The target is Prp, a cysteine protease from Bacillota that processes a ribosomal protein. The binding site is formed mostly by its helices, flanked by strands and loops. The binder is an 80-residue minibinder. All structures and binding outcomes here are computer predictions, not measurements.

Target sequence: MIKVQIKRNNKYITQIKIKGHAQFGEYGKDLVCAGVSAVATGICNTLAKKGFLEEKKCAIILKNGNIMIDVYENDEVMQVILETLVISLESFTEDYHQYIKITYEEE

Starting binder, the first running best: SPFSFFGFDFGGPLDGASDEEVRRLARPMARFLVRNLRSDELRQEILEIQRESFEEAGAEDFARRFADELERLMRELRAQ

Predicted complex (target, then binder):
């Protein structure tokens, strides 16, 4: 099961953490895992391409098949990109809730 | 792509997806975007970010097919 934790301060995203186990063999599970991985990778690349990592407005940590995106300084464009990741992950839960779980935390 | 996630080769599973699989992934997102966003500008920004995400993951064929289906479904839903 893919586990997502989304932290917000007020309405702004401050952290996205995605944890997953590489589990193959079930058709719908492989598709959701590939989709989540593709979207998360693409969003991380977009954050880097826009300069937010270089400007130290956010950081991306990849460890043991997990991804963590930390926000240090808010930016309106960065928040739209981060919301795109959240919306994409939430859309997967509508039909694939057995493979992905999202929890929300207020800071 | 400087990032790899879950150890998947993104060019494989996604580019091999059937038309039905593309629709099953696109439909929930189309529903969510139409239901929860009212700005055409924000919707278009999200569409572009999503398409670019799949392209950056090496699934260029899937990215095109997903974007086409997502736009079609959103048009259909907005006409209701």
């Amino acid at each position: 099961m893919i586990k997502v934790q989304i932290k917000r301060n007020n309405k702004y995203i401050t952290q996205i953490k995605i944890k997953g186990h590489a589990q193959f063999g079930e058709y719908g599970k492989d598709l959701v895992c590939a989709g989540v991985s593709a979207v998360a990778t693409g969003i991380c690349n977009t954050l880097a391409k826009k300069g937010f990592l270089e400007e130290k407005k956010c950081a991306i940590i990849l460890k043991n098949g997990n991804i963590m995106i930390d926000v240090y300084e808010n930016d309106e464009v960065m928040q739209v990109i981060l919301e795109t990741l959240v919306i994409s992950l939430e859309s997967f839960t509508e039909d694939y809730h057995q493979y992905i779980k999202i929890t929300y935390e207020e800071e | 792509s400087p990032f790899s996630f879950f150890g998947f080769d993104f060019g494989g599973p996604l580019d091999g997806a059937s038309d039905e699989e593309v629709r099953r992934l696109a439909r929930p997102m189309a529903r969510f975007l139409v239901r929860n966003l009212r700005s055409d500008e924000l919707r278009q920004e999200i569409l572009e970010i999503q398409r670019e995400s799949f392209e950056e993951a090496g699934a260029e064929d899937f990215a095109r097919r997903f974007a086409d289906e997502l736009e079609r479904l959103m048009r259909e839903l907005r006409a209701q």

Changed residues are always the binder's, and the residues they touch are the target's.

## Mutant 1

Binder E21 hydrogen-bonds to target Y27 and touches L31, R35 pairs with E94, and E45 grazes V80. Is E21K/R35Y/E45R predicted to outperform the running best?

Result: No, it underperforms, with no reliable pose. Losing the salt bridge to E94 may contribute.

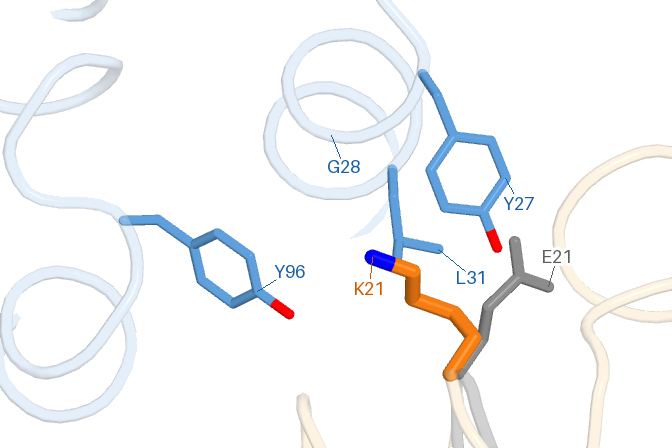
E21K overlaid on the earlier pose near target Y27 and L31, with the old side chain gray, the new orange and target residues blue. These views use one predicted model apiece and draw its polar contacts as dashes; a bond that most other predictions lack is treated as absent in the text.

## Mutant 2

Binder P28 touches target D95, E45 grazes V80, and I49 rests on I81 and T84. With P28Y/E45S/I49K, would the modelled grip be firmer?

Result: No, less firm, and the binder cannot be placed confidently. Lysine probably suits the largely nonpolar patch around target I81 poorly.

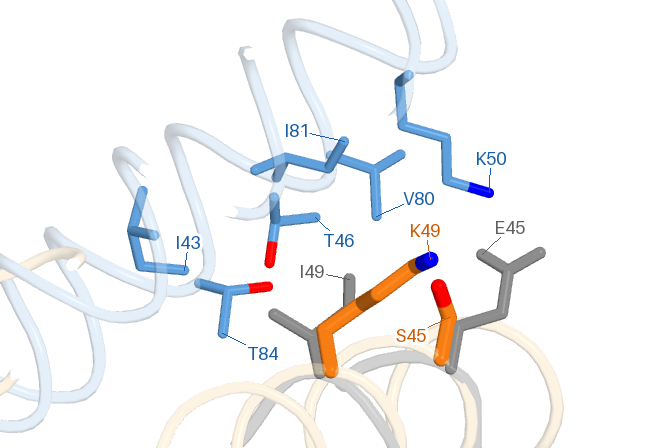
I49K and E45S overlaid on the earlier pose near target V80, I81 and T84.

## Mutant 3

Binder P28 touches target D95, and S53 sits against G42. Would ordering P28H/S53I give a better predicted binder?

Result: No, an equivalent one. H28 hydrogen-bonds to target E94 and D95, and I53 covers A38, V39, G42 and I43, yet these additions bring no net gain.

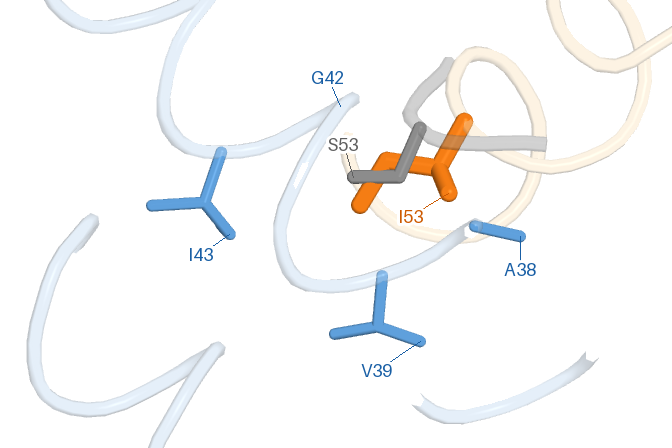
S53I beside target A38, V39, G42 and I43.

## Mutant 4

Binder P28 touches target D95, and Q50 hydrogen-bonds to S88. Is P28K/Q50S expected to beat the running best?

Result: No, it underperforms, and its pose is uncertain. Serine may be too short to reach target S88, though either change could be responsible.

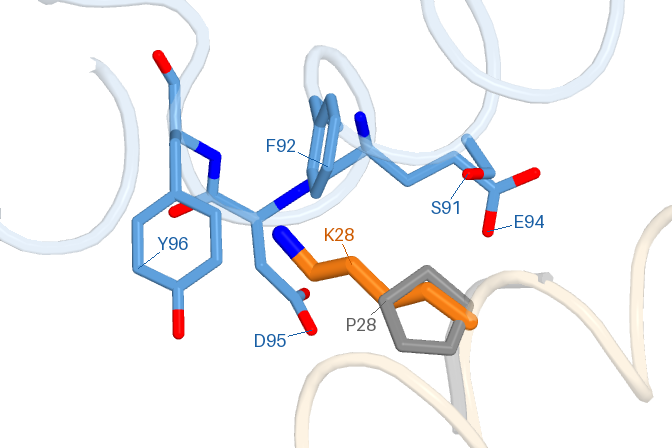
P28K overlaid on the earlier pose near target E94 and D95.

## Mutant 5

Binder F10 lies on target S37, A38 and T41, L14 touches A34, and L37 grazes I87. Would F10Y/L14F/L37N hold more firmly in the model?

Result: No, about as firmly. Y10 shifts to target F24 and A34, F14 spans L31, A34 and G35, and N37 has no lasting contact. Gains and losses may cancel.

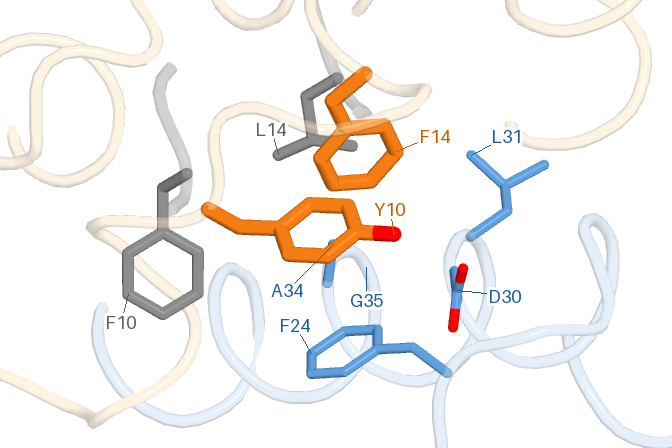
F10Y and L14F near target F24, L31 and A34, with the old binder overlaid on the new pose.

## Mutant 6

Binder loop residue F5 contacts target I18, S37 and G65 through I67. In helix 3, E45 grazes V80 and S53 meets G42. Would F5L/E45R/S53A give a better predicted binder?

Result: Yes, a far better one, and it becomes the running best. L5 keeps target S37, N66 and I67, R45 settles on V80, and A53 touches G42 and I43. Alanine favors helices and may nestle well against glycine, but no change is tested alone.

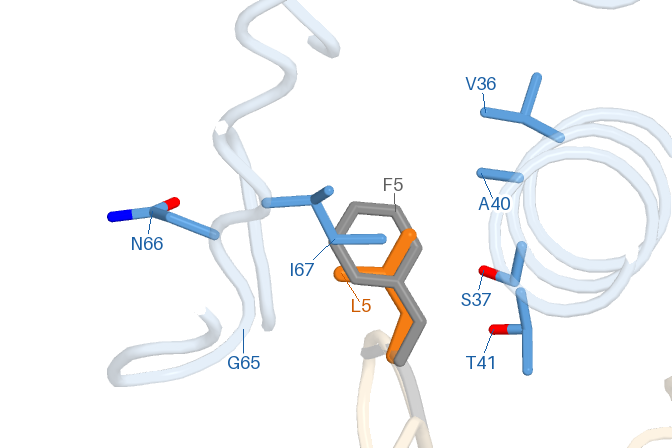
F5L beside target S37, N66 and I67.

## Mutant 7

Binder S4 and P13 make no stable contacts, while E56 pairs with target K49 and makes a backbone hydrogen bond with N45. Is S4F/P13T/E56D predicted to outperform the running best?

Result: Yes, it outperforms and is carried forward. T13 reaches target A34, D56 keeps the K49 salt bridge, and F4 stays unengaged. Binder F3 loses several partners, so the contacts explain the gain only partly.

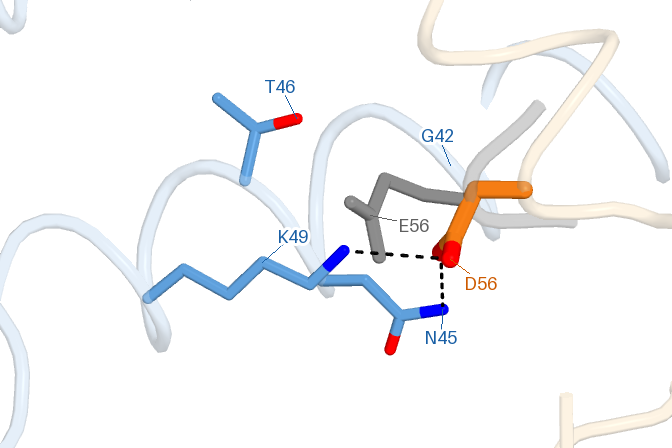
E56D beside target N45 and K49.

## Mutant 8

Binder R24 pairs with target D95 and touches Y96, I49 covers V80, I81 and T84, and Q50 hydrogen-bonds to S88. Would R24E/I49L/Q50M tighten the computed hold?

Result: No, it loosens greatly, leaving no trustworthy pose. Glutamate may repel target D95, and methionine cannot reproduce glutamine's hydrogen bonding.

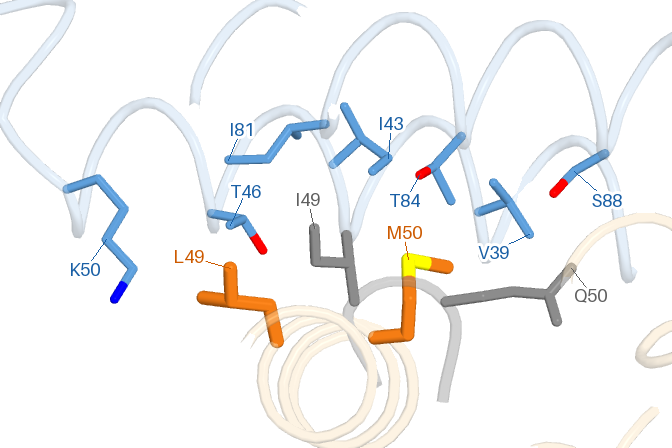
I49L and Q50M near target I81, T84 and S88.

## Mutant 9

Binder L25 rests on target L31, F92 and Y96, and L42 on V80. Would ordering L25M/L42Y yield a better predicted binder?

Result: No, an equivalent one. M25 keeps target L31 and F92, and Y42 keeps V80, suggesting some freedom in hydrophobic shape.

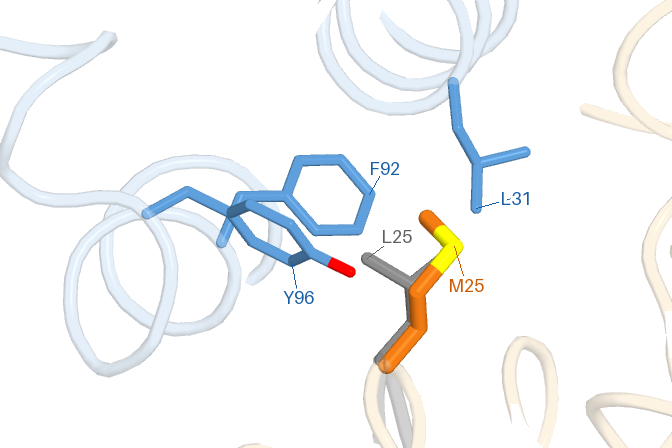
L25M beside target L31, F92 and Y96.

## Mutant 10

Binder L5 touches target S37 and I67, and E21 touches L31. Does L5T/E21D outperform the running best in the model?

Result: No, it underperforms badly. D21 adds a hydrogen bond to target Y27, but T5 disengages. Threonine is probably too small and polar to anchor the loop.

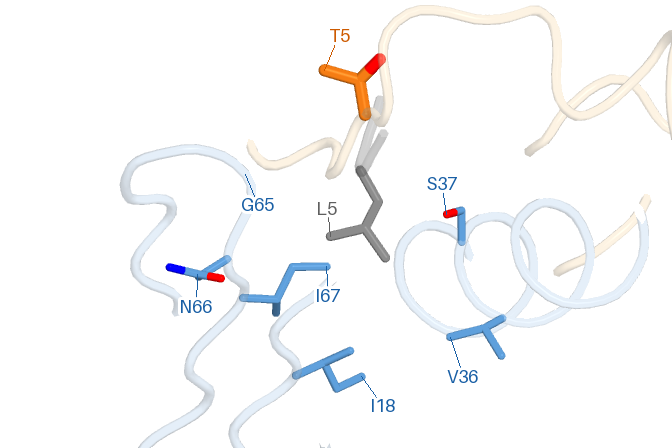
L5T near target S37 and I67.

## Mutant 11

Binder loop residue F8 contacts target C33 and A34, and F32, in helix 2, contacts I87. With F8G/F32R, would the predicted grip be firmer?

Result: Yes, firmer, making this the running best. G8 gives up its contacts, while R32 keeps target I87, adds E90 and forms a salt bridge with E94. Arginine's long stem and charged tip plausibly suit this border between nonpolar and acidic surface, though glycine may also help the loop settle.

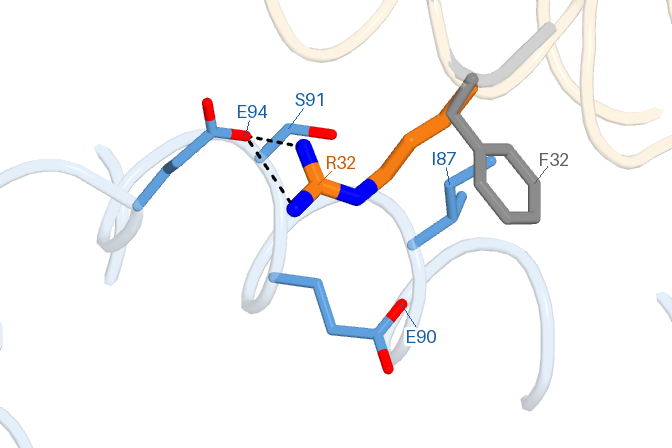
F32R beside target I87, E90 and E94.

## Mutant 12

Binder F10 covers target A34, S37 and A38, L14 touches A34 and G35, and D56 pairs with K49. Would F10V/L14S/D56Y make a better predicted binder?

Result: No, a much worse one. Y56 lies along target N45, T46 and K49 without the salt bridge, V10 keeps only S37, and S14 just brushes A34. The smaller side chains probably leave this target helix poorly covered.

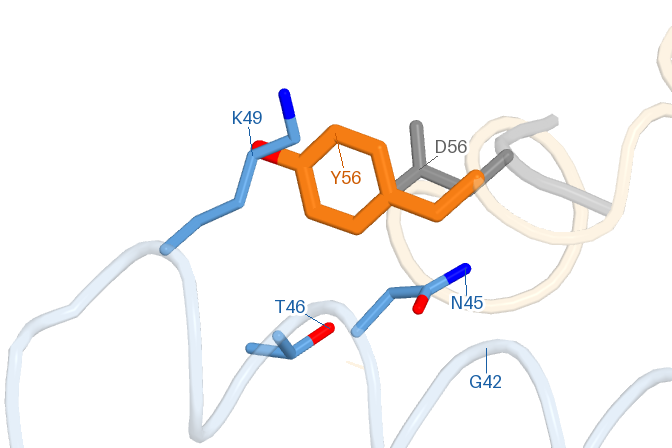
D56Y beside target N45, T46 and K49.

## Mutant 13

Binder L25 touches target L31 and F92, M29 touches S91, and R32 engages I87, E90 and E94. Is L25W/M29W/R32K expected to outperform the running best?

Result: No, it falls far short. Both tryptophans add packing and hydrogen bonds, and K32 pairs with target E90, but binder Q50 loses its bond to S88. The bulky rings may disturb the fit.

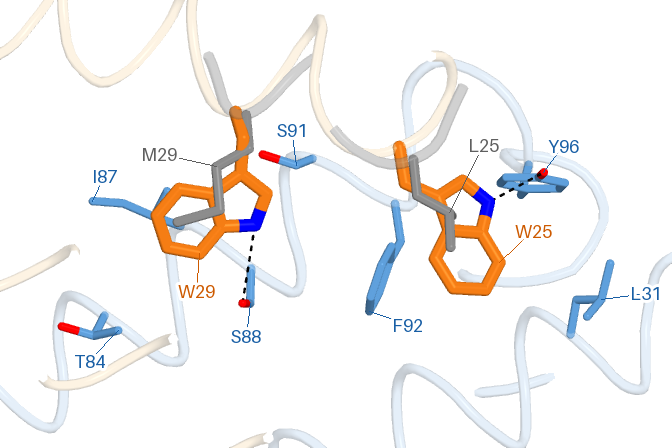
L25W and M29W near target L31, S88, S91 and F92.

## Mutant 14

Binder P28 touches target S91 and E94, R32 pairs with E94, and R45 pairs with E76 while resting on V80. Would P28Y/R32E/R45H hold more firmly in the model?

Result: No, far less firmly. Y28 adds target E90, but both salt bridges vanish. E32 disengages, probably repelled by target E90 and E94.

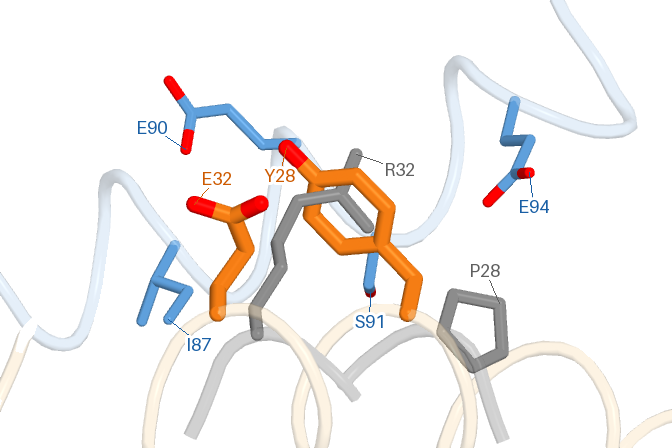
P28Y and R32E near target E90, S91 and E94.

## Mutant 15

Binder F10 covers target A34, S37 and A38, E21 touches L31, and A53 meets G42 and I43. Would ordering F10L/E21Q/A53R give a better predicted binder?

Result: No, a worse one. Q21 and R53 hydrogen-bond to target Y27 and T46 respectively, while L10 loses A38. Thinner packing or crowding by arginine may outweigh those bonds.

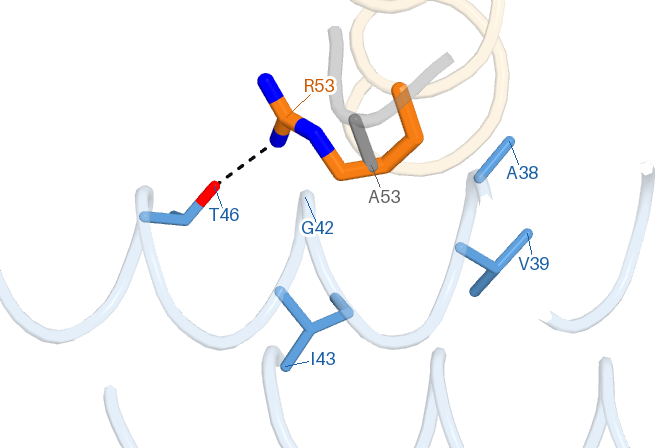
A53R beside target G42, I43 and T46.

## Mutant 16

Binder L5 touches target G65, N66 and I67, and T13 touches L31 and A34. Is L5F/T13A predicted to beat the running best?

Result: No, they perform alike. F5 contacts target I18, G65 and I67, and A13 only skims its partners. Position 5 seems to accept either large hydrophobic residue.

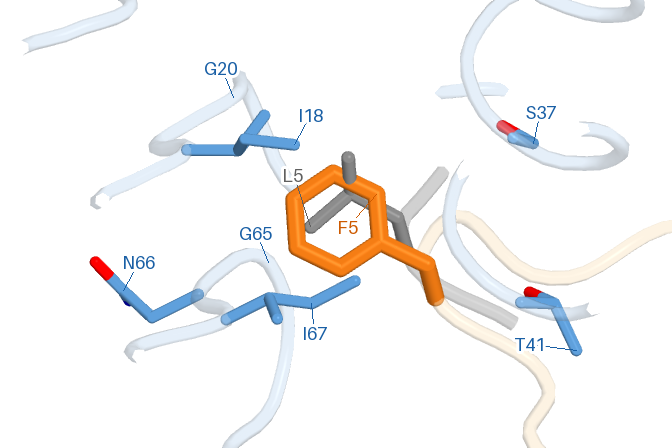
L5F beside target I18, G65 and I67.

## Mutant 17

Binder R24 grazes target L31 and Y96, P28 touches S91 and E94, and L33 rests on I87. Would R24K/P28T/L33E firm up the computed hold?

Result: No, it weakens sharply. K24 and T28 both reach target D95, but E33 leaves I87. A charge probably fits badly on that hydrophobic spot.

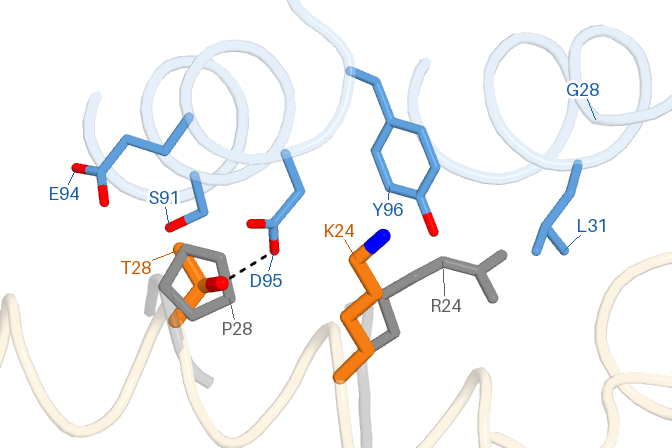
P28T and R24K near target S91 and D95.

## Mutant 18

Binder F3 touches target L62, R45 engages E76 and V80, and Q50 hydrogen-bonds to S88. Would F3Q/R45E/Q50L make a better predicted binder?

Result: No, an equivalent one. Q3 disengages, E45 only skims target V80, and L50 rests on T84. Neither the E76 salt bridge nor the S88 hydrogen bond appears essential, though new packing may compensate.

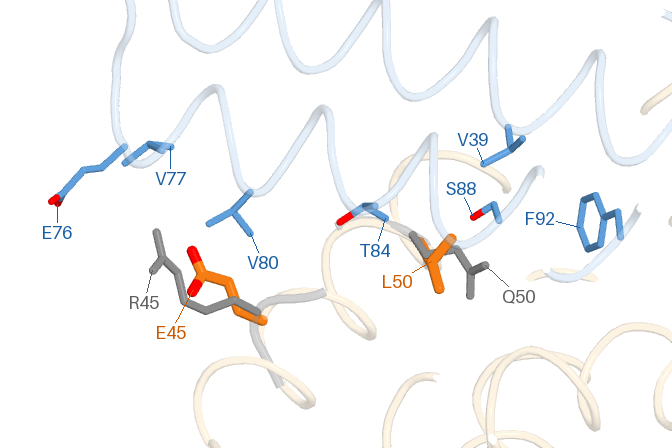
Q50L and R45E near target E76, V80, T84 and S88.

## What the target wants

Mutant 11 is best overall, predicted to bind far better than the start. It combines F5L/E45R/S53A, S4F/P13T/E56D and F8G/F32R.

Final binder: SPFFLFGGDFGGTLDGASDEEVRRLARPMARRLVRNLRSDELRQRILEIQREAFEDAGAEDFARRFADELERLMRELRAQ

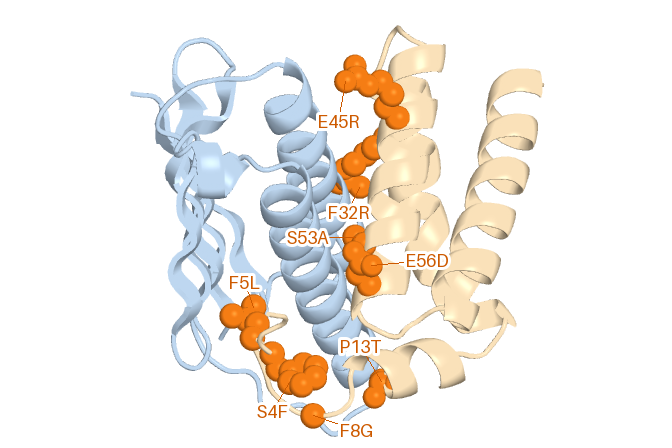
The final complex, target pale blue and binder pale orange, with side chains that differ from the start as orange spheres.

Because the changes come in groups, preferences at single positions are inferences. The predictions favor a broad hydrophobic face: leucine or phenylalanine at binder position 5 against target I67, an aromatic at 10 and a sizeable hydrophobic residue at 14 over target A34, and leucine or methionine at 25 against target L31 and F92. The best design also keeps binder L33 on target I87, I49 on target I81 and T84, and a compact A53 against target G42.

At the edges, they favor complementary charges, with arginine at binder 32 facing target E94 and an acid at binder 56 facing target K49. Binder positions 3, 13, 42, 45 and 50 appear more forgiving.

They argue against shrinking the hydrophobic anchors, putting charges at binder 33 or 49, placing acids at binder 24 or 32 near the target's acidic patch, and installing tryptophans at both binder 25 and 29. Extra contacts alone do not ensure stronger predicted binding.